User: Which surface of the target does this minibinder cover? The target is the bacterial UPF0758 protein Glov_0523.

Target sequence: MSNNAIKDWPEDERPREKLLKRGAAALSDAELLALVLRTGDAAAGKSAIDLGRELLERFDGNLRELAQAELNELQQIKGLGLAKAASIKAAFTLGKRFQARRLETLERFTSPAQVFDFFHHELRDNRKELFLTLLLDGKNRITRKVQVSEGSLNQSIVHPREVFAPAVRESAAAVIFIHNHPSGDPAPSREDHEITRRLNEAGEILGIKVLDHIIIGDGAYFSFVESGLL

Starting binder: MEVTAEVLLATDDRVVVAPQIDGEIKDLYAIRRVPDDDDDSDLPLWEAHNLDDLDKEPIRVYAADNEDALRKVVERLAEQ

Predicted structure:
């Protein structure tokens, strides 16, 4: 016999019910946003999950773009006032702080092997090429990890603007590039050499030092600096 | 035509800018004062490098300061 009490809950409480019964991992992004928003907008005929879906649609499902949105930009959605916009901003700010505190365990960049050991499990199981930039301050401390691109196995697009705009905004003194080869072979392709050269040139123009480019394979890595190529 | 520009960094001899023209995000540019010992102009020479396409020739403008250089580079980009 099913539990009739669950079926009697208002629509705005269904994500909470799902959380209680199945855990947070079972919720969609829209359902998670609905929990943060708590209520909908009765005047506009929108539930909390309707607002959550509209938030995602506004930013093409891109949580990174949503996290970066300003309060006034969020409030352009009808039914999403200052209180709801602040709640969204607070939730993403806590997430950013959690990620920054995880990076603190790495502290300073000391070697390519250190970086490999820290990141290889995260990147080894990924079937797509991911390109990451580590931002460093003037004391060689790793302050942020930025995912720059995600591509198919045959197409990885790295745009210098995606790499360096965050670095400039955060006043990074240096950067380290990291990407994986899903094949497991960390040897650089011709394209890897070319993008490394171009990014290093852009860094020189910007005054941001490129400390290394590290390619992660299966149990092994390639460092451009250790190989004398930077 | 609507032109906006996010200025990411501005110093006396350098500007990093992400222009947006008619809602379209353009490439990232670094504008820097270029040393020149043979300049016949009364104004310093500045070069704007397209960081997303370094093989392109930089945009060259004569400008009194970083704000003037930025304005002239953005105007040049809007004409493309």
């Amino acid at each position: 016999m099913s539990n009739n009490a669950i079926k009697d809950w208002p629509e705005d409480e269904r994500p909470r019910e799902k959380l209680l019964k199945r855990g947070a991992a079972a919720l969609s992004d829209a359902e998670l946003l609905a929990l943060v928003l708590r209520t909908g907008d009765a005047a506009a005929g929108k539930s909390a999950i309707d607002l959550g879906r509209e938030l995602l649609e506004r930013f093409d499902g891109n949580l990174r773009e949503l996290a970066q949105a300003e309060l006034n930009e969020l409030q352009q959605i009808k039914g999403l006032g200052l209180a709801k916009a602040a709640s969204i901003k607070a939730a993403f700010t806590l997430g950013k702080r959690f990620q920054a505190r995880r990076l603190e365990t790495l502290e300073r960049f000391t070697s390519p092997a250190q970086v490999f050991d820290f990141f290889h499990h995260e990147l080894r199981d990924n079937r797509k090429e991911l390109f990451l930039t580590l931002l460093l301050d003037g004391k060689n401390r790793i302050t942020r990890k930025v995912q720059v691109s995600e591509g198919s196995l045959n197409q990885s697009i790295v745009h210098p603007r995606e790499v360096f705009a965050p670095a400039v905004r955060e006043s990074a003194a240096a950067v380290i590039f990291i990407h994986n080869h899903p094949s497991g072979d960390p040897a650089p392709s011709r394209e890897d050499h070319e993008i490394t050269r171009r990014l290093n040139e852009a860094g020189e123009i910007l005054g941001i030092k490129v400390l290394d480019h590290i390619i992660i394979g299966d149990g092994a890595y390639f460092s451009f600096v250790e190989s004398g190529l930077l | 035509m609507e032109v906006t520009a996010e200025v990411l960094l501005a110093t006396d001899d350098r500007v990093v800018v992400a222009p947006q023209i008619d809602g379209e995000i353009k490439d990232l540019y670094a504008i820097r004062r270029v040393p020149d010992d043979d300049d016949d102009s009364d104004l310093p020479l500045w070069e704007a490098h397209n960081l997303d396409d370094l093989d392109k020739e930089p945009i060259r403008v004569y400008a009194a300061d970083n704000e003037d250089a930025l304005r002239k580079v953005v105007e040049r980009l809007a004409e493309q």

Advisor: It covers a mostly helical patch, where the target's nonpolar P160, A165, V168, A202, I205 and L206 lie alongside the charged R161, R169 and E201. The binder meets it with strands and loops. All structures and outcomes here are computed, so experiments might show different effects on binding.

User: What does L9→M do in the binder's first strand?

Advisor: It ranks about level with the starting design. L9 rests against the target's V168, whereas methionine only grazes it, which suggests that a snug fit here matters little. Leucine stays.

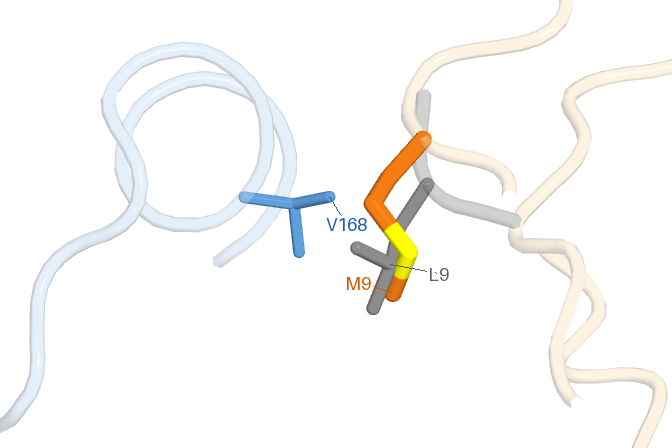
L9→M beside target V168, with the old side chain gray, the new one orange and target residues blue. These views use one predicted model apiece and draw its polar contacts as dashes; a bond that most other predictions lack is treated as absent in the text.

User: And L28→M, in a binder loop?

Advisor: This variant ranks lower. Both side chains lie against the target's R161, and the binder's L54 even picks up a contact with target R198. The contacts don't explain the drop, though branched leucine may fit better than flexible methionine. The mutation is dropped.

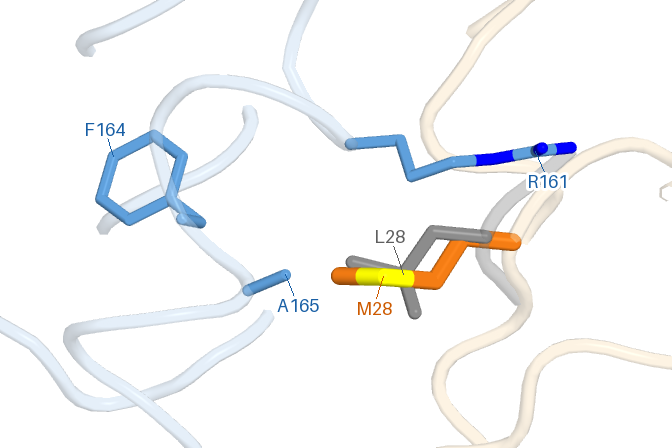
L28→M with target R161, F164 and A165.

User: How does the binder fare with L8→V?

Advisor: It is predicted to bind far more weakly. L8, in the first strand, packs against the target's A165 and R169, while the valine variant has no reliable docked position. Valine is shorter and branches beside the backbone, so it probably cannot fill the same space. L8 remains.

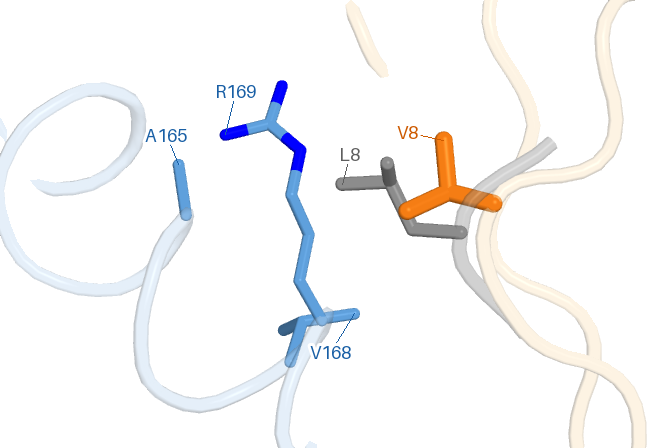
L8→V with target A165, V168 and R169.

User: What about V16→T in the binder's second strand?

Advisor: The ranking is essentially unchanged. Threonine has much the same shape as valine and keeps its contacts with target V168 and L206, while the binder's I25 gains one with target R161. A hydroxyl seems tolerable here, but the current lead keeps valine.

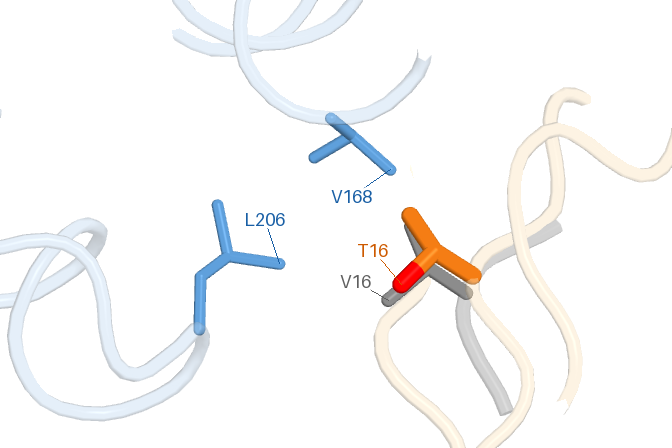
V16→T with target V168 and L206.

User: What happens with L51→W in a binder loop?

Advisor: It is far inferior by the score. L51 nestles against the target's A202, I205 and L206, a nonpolar cluster well suited to leucine. With tryptophan, no binding arrangement is predicted with confidence, plausibly because the double ring is too bulky. Leucine is retained.

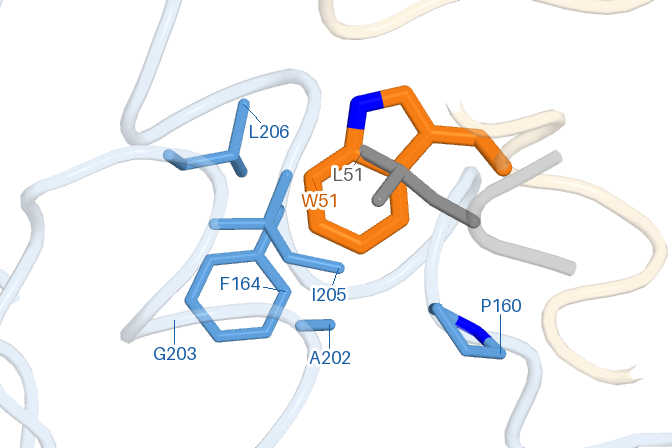
L51→W with target P160, F164, A202, G203, I205 and L206.

User: And L8→P on the binder?

Advisor: That ranks far lower. Leucine's packing on target A165 and R169 gives way to an uncertain placement of the binder. Like valine, proline lacks leucine's reach, and it also removes a backbone NH, which may disturb the strand. It is not adopted.

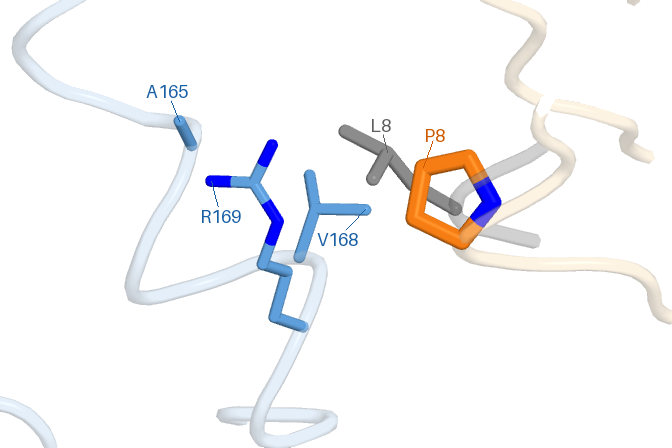
L8→P with target A165, V168 and R169.

User: What does A18→F do in the binder's second strand?

Advisor: The variant is predicted to bind far more tightly. Alanine makes no lasting contact with the target, but phenylalanine reaches its R161 and A165. Arginine offers a ring both a hydrocarbon stem and a flat charged tip, and filling the space beside it probably accounts for the gain. This becomes the current lead.

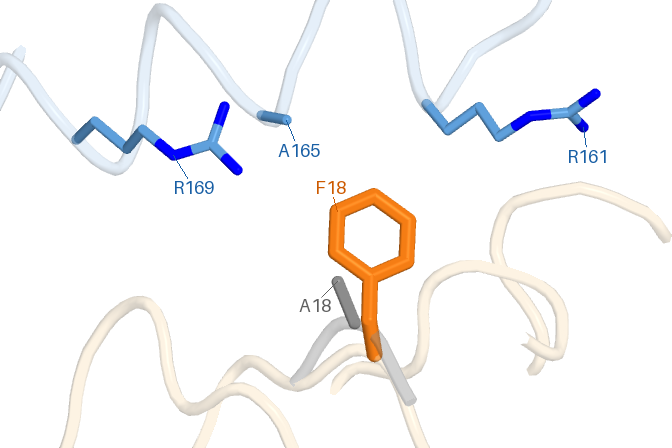
A18→F with target R161, A165 and R169.

User: How about Y29→W in the binder's third strand?

Advisor: It ranks higher than the current lead. Neither ring touches the target consistently, although the binder's D52 recovers a contact with target P160 that it had in the starting design. The effect may be indirect, and the contacts leave its cause unclear. W29 is carried forward with F18.

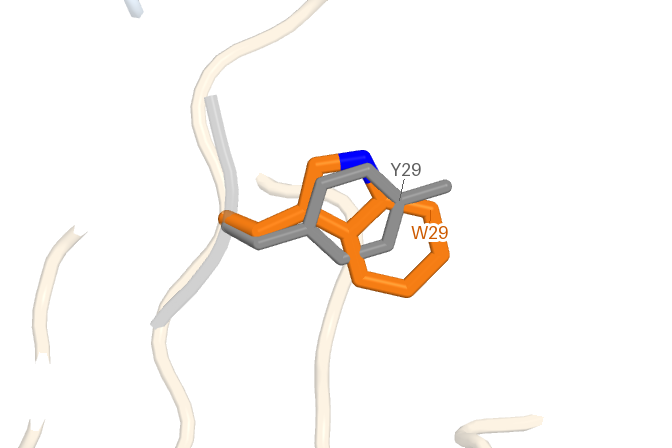
Y29→W, with no target residue close enough to be drawn.

User: What comes of E6→A in the binder's first strand?

Advisor: Predicted binding is much weaker. E6 forms a salt bridge with the target's R169, while short, uncharged alanine has no stable contact with the target. The lost charge pair is the likely cause, and glutamate stays.

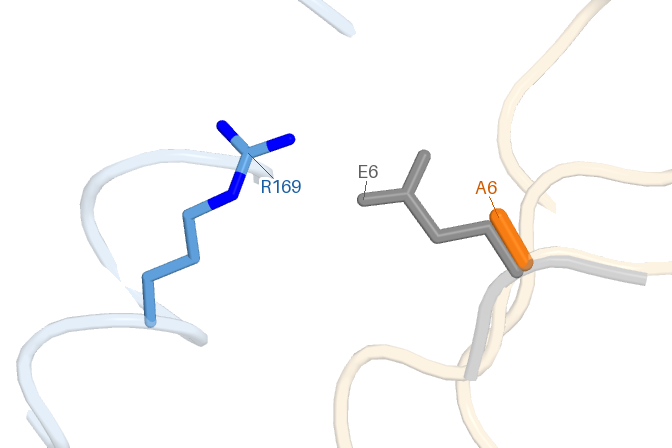
E6→A with target R169.

User: And the binder's L28→A?

Advisor: By the score, it is greatly inferior. In the current lead, L28 lies against both R161 and F164 of the target, and with alanine the complex cannot be modelled confidently. A lone methyl group presumably leaves too much of that surface uncovered. Leucine is kept.

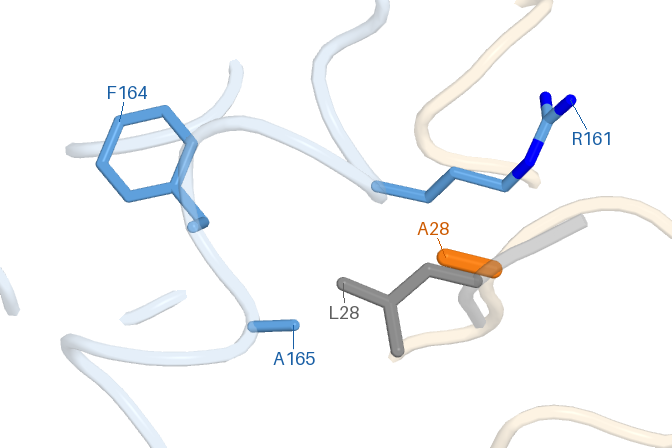
L28→A with target R161, F164 and A165.

User: What about L28→W at the same position?

Advisor: It ranks far lower too. Tryptophan spreads from target R161 and F164 onto P160, A165 and V168, and the binder's D52 reaches target H159. However, binder L8 loses target A165 and R169, and binder F18 loses A165. The large ring seems to win its contacts by pushing useful neighbors off the surface, so L28 remains.

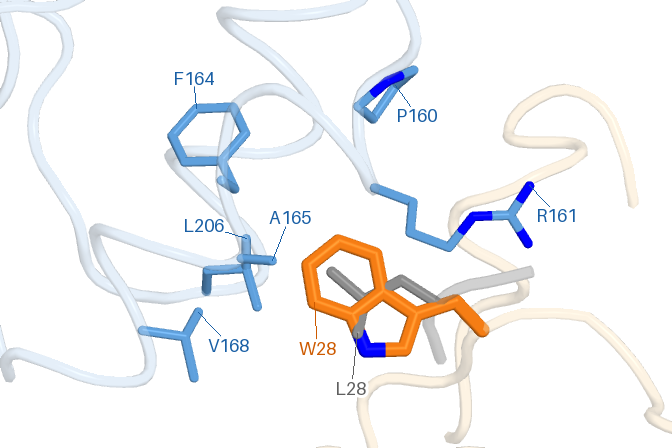
L28→W with target P160, R161, F164, A165, V168 and L206.

User: How does F18→E on the binder compare?

Advisor: It is about equal by the score. The ring's packing on target R161 and A165 is exchanged for salt bridges with R161 and R169, and binder I25 also comes against R161. An aromatic group is evidently optional: either packing or charge pairing seems to serve, provided the side chain reaches the target. The current lead keeps F18.

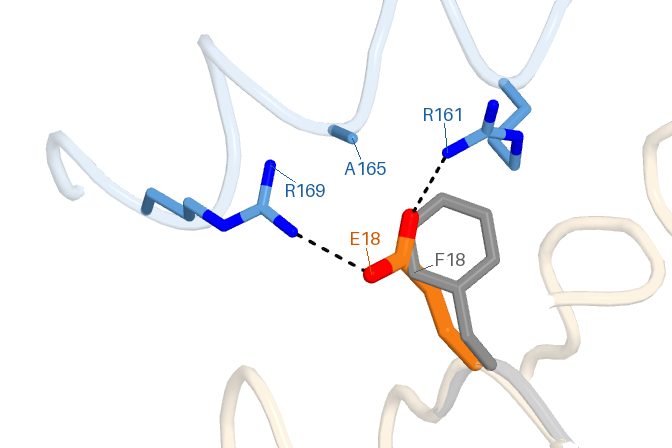
F18→E with target R161, A165 and R169.

User: What does R14→M do in the binder's second strand?

Advisor: This variant is superior by the score. Arginine lies against the target's L206 and hydrogen-bonds to its backbone, while methionine keeps only the packing. An uncharged side chain may suit this nonpolar spot well enough to outweigh the lost bond. M14 joins F18 and W29 in the current lead.

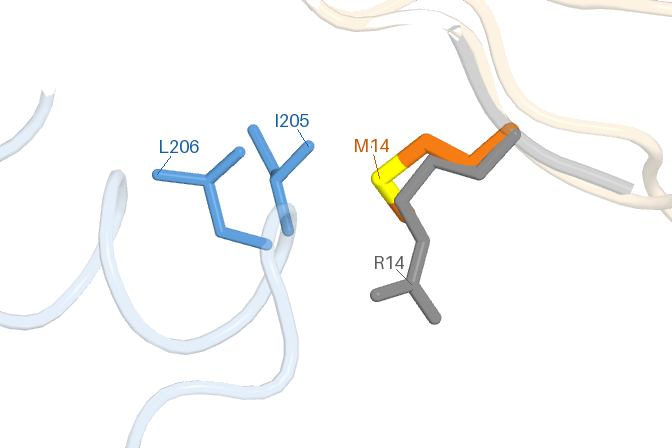
R14→M with target I205 and L206, the old binder laid onto the new pose.

User: What does L9→M do in this version of the binder?

Advisor: Again the ranking hardly moves. This time methionine sits against target V168 as leucine does. Since the outcome is similar with a close or a glancing contact, the position looks forgiving. L9 is left in place.

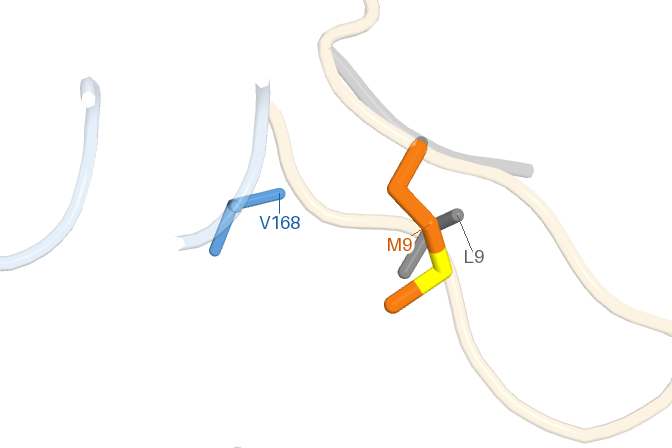
L9→M in the current lead, with target V168.

User: And D40→A, in a binder loop?

Advisor: Predicted binding stays much the same. Neither aspartate nor alanine holds a contact with the target, so removing this charge has no evident bearing on the interface. The mutation is not kept.

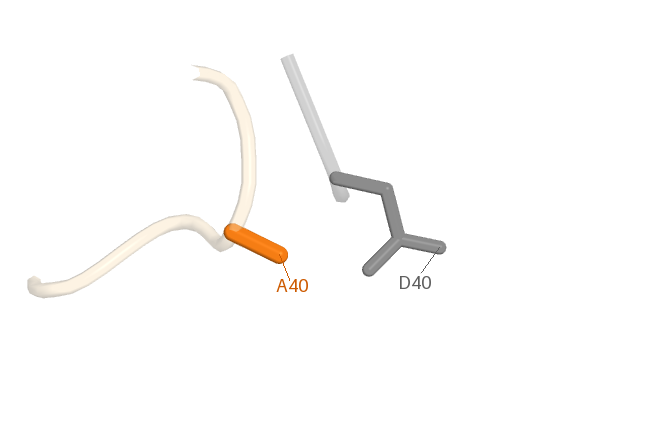
D40→A, with no target residue near enough to show.

User: What about M1→R at the binder's N-terminus?

Advisor: It ranks alongside the current lead. Methionine has no persistent target contact, and the positively charged arginine finds no partner there either. M1 stays.

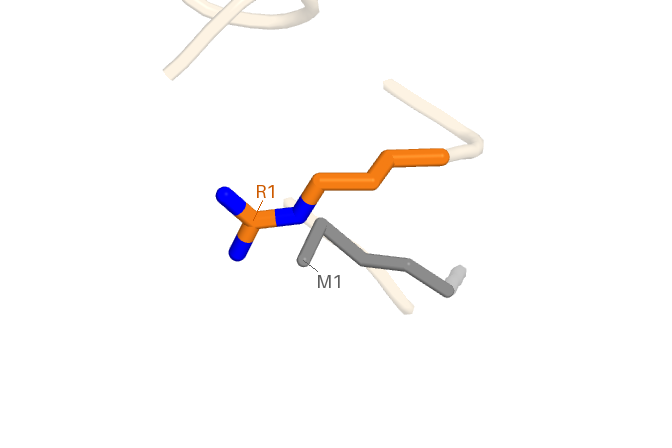
M1→R, with no target residue within drawing range.

User: How does the binder's L51→F turn out?

Advisor: It is expected to bind much more weakly. Phenylalanine keeps leucine's contacts with target A202, I205 and L206 and adds P160 and F164. Elsewhere, binder V16 loses target L206, L28 loses F164 and D52 loses P160. As with tryptophan here, excess bulk is the probable cause, and leucine is retained.

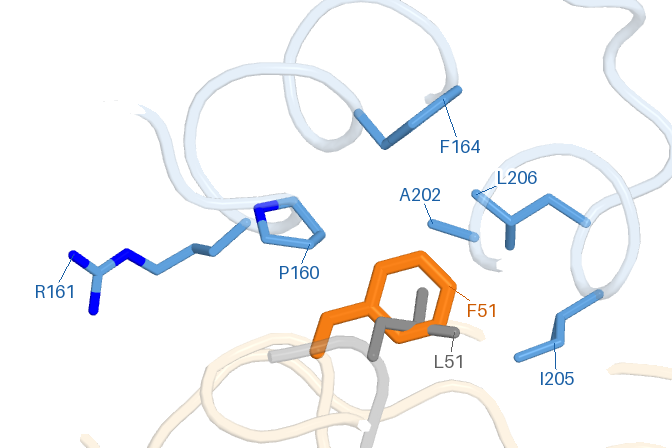
L51→F with target P160, R161, F164, A202, I205 and L206.

User: Which design is best overall?

Advisor: The one combining A18→F, Y29→W and R14→M. It ranks far higher than the starting design, and its interface is predicted with confidence.

Final binder: MEVTAEVLLATDDMVVVFPQIDGEIKDLWAIRRVPDDDDDSDLPLWEAHNLDDLDKEPIRVYAADNEDALRKVVERLAEQ

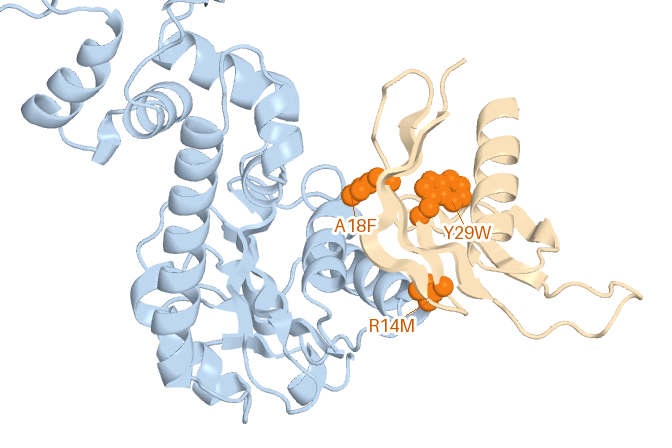
The whole final complex, with the target pale blue, the binder pale orange and side chains that differ from the start as orange spheres.

User: So what does this target want from a binder?

Advisor: The predictions favor well-fitted nonpolar side chains, with acidic partners for the target's arginines. Leucine is preferred to every alternative tried at binder position 8, against target A165 and R169; at 28, against R161, F164 and A165; and at 51, against A202, I205 and L206. Binder E6 should keep its salt bridge to target R169, and position 18 favors a side chain that reaches target R161, whether phenylalanine or glutamate. Methionine is preferred to arginine at binder position 14, beside target L206, and tryptophan to tyrosine at 29, for unclear reasons.

The binder's D27 and D52 also pair with target R161, and its R32, H49 and L54 lie against target I205, but no variant tests them. Binder positions 9 and 16 tolerate the conservative mutations tried, while those at 1 and 40 make little difference.

The predictions argue against shortening the binder's E6, L8 or L28, or putting aromatic rings at 28 or 51. A larger side chain seems to help where it fills unused space, and to hurt where it displaces its neighbors' contacts.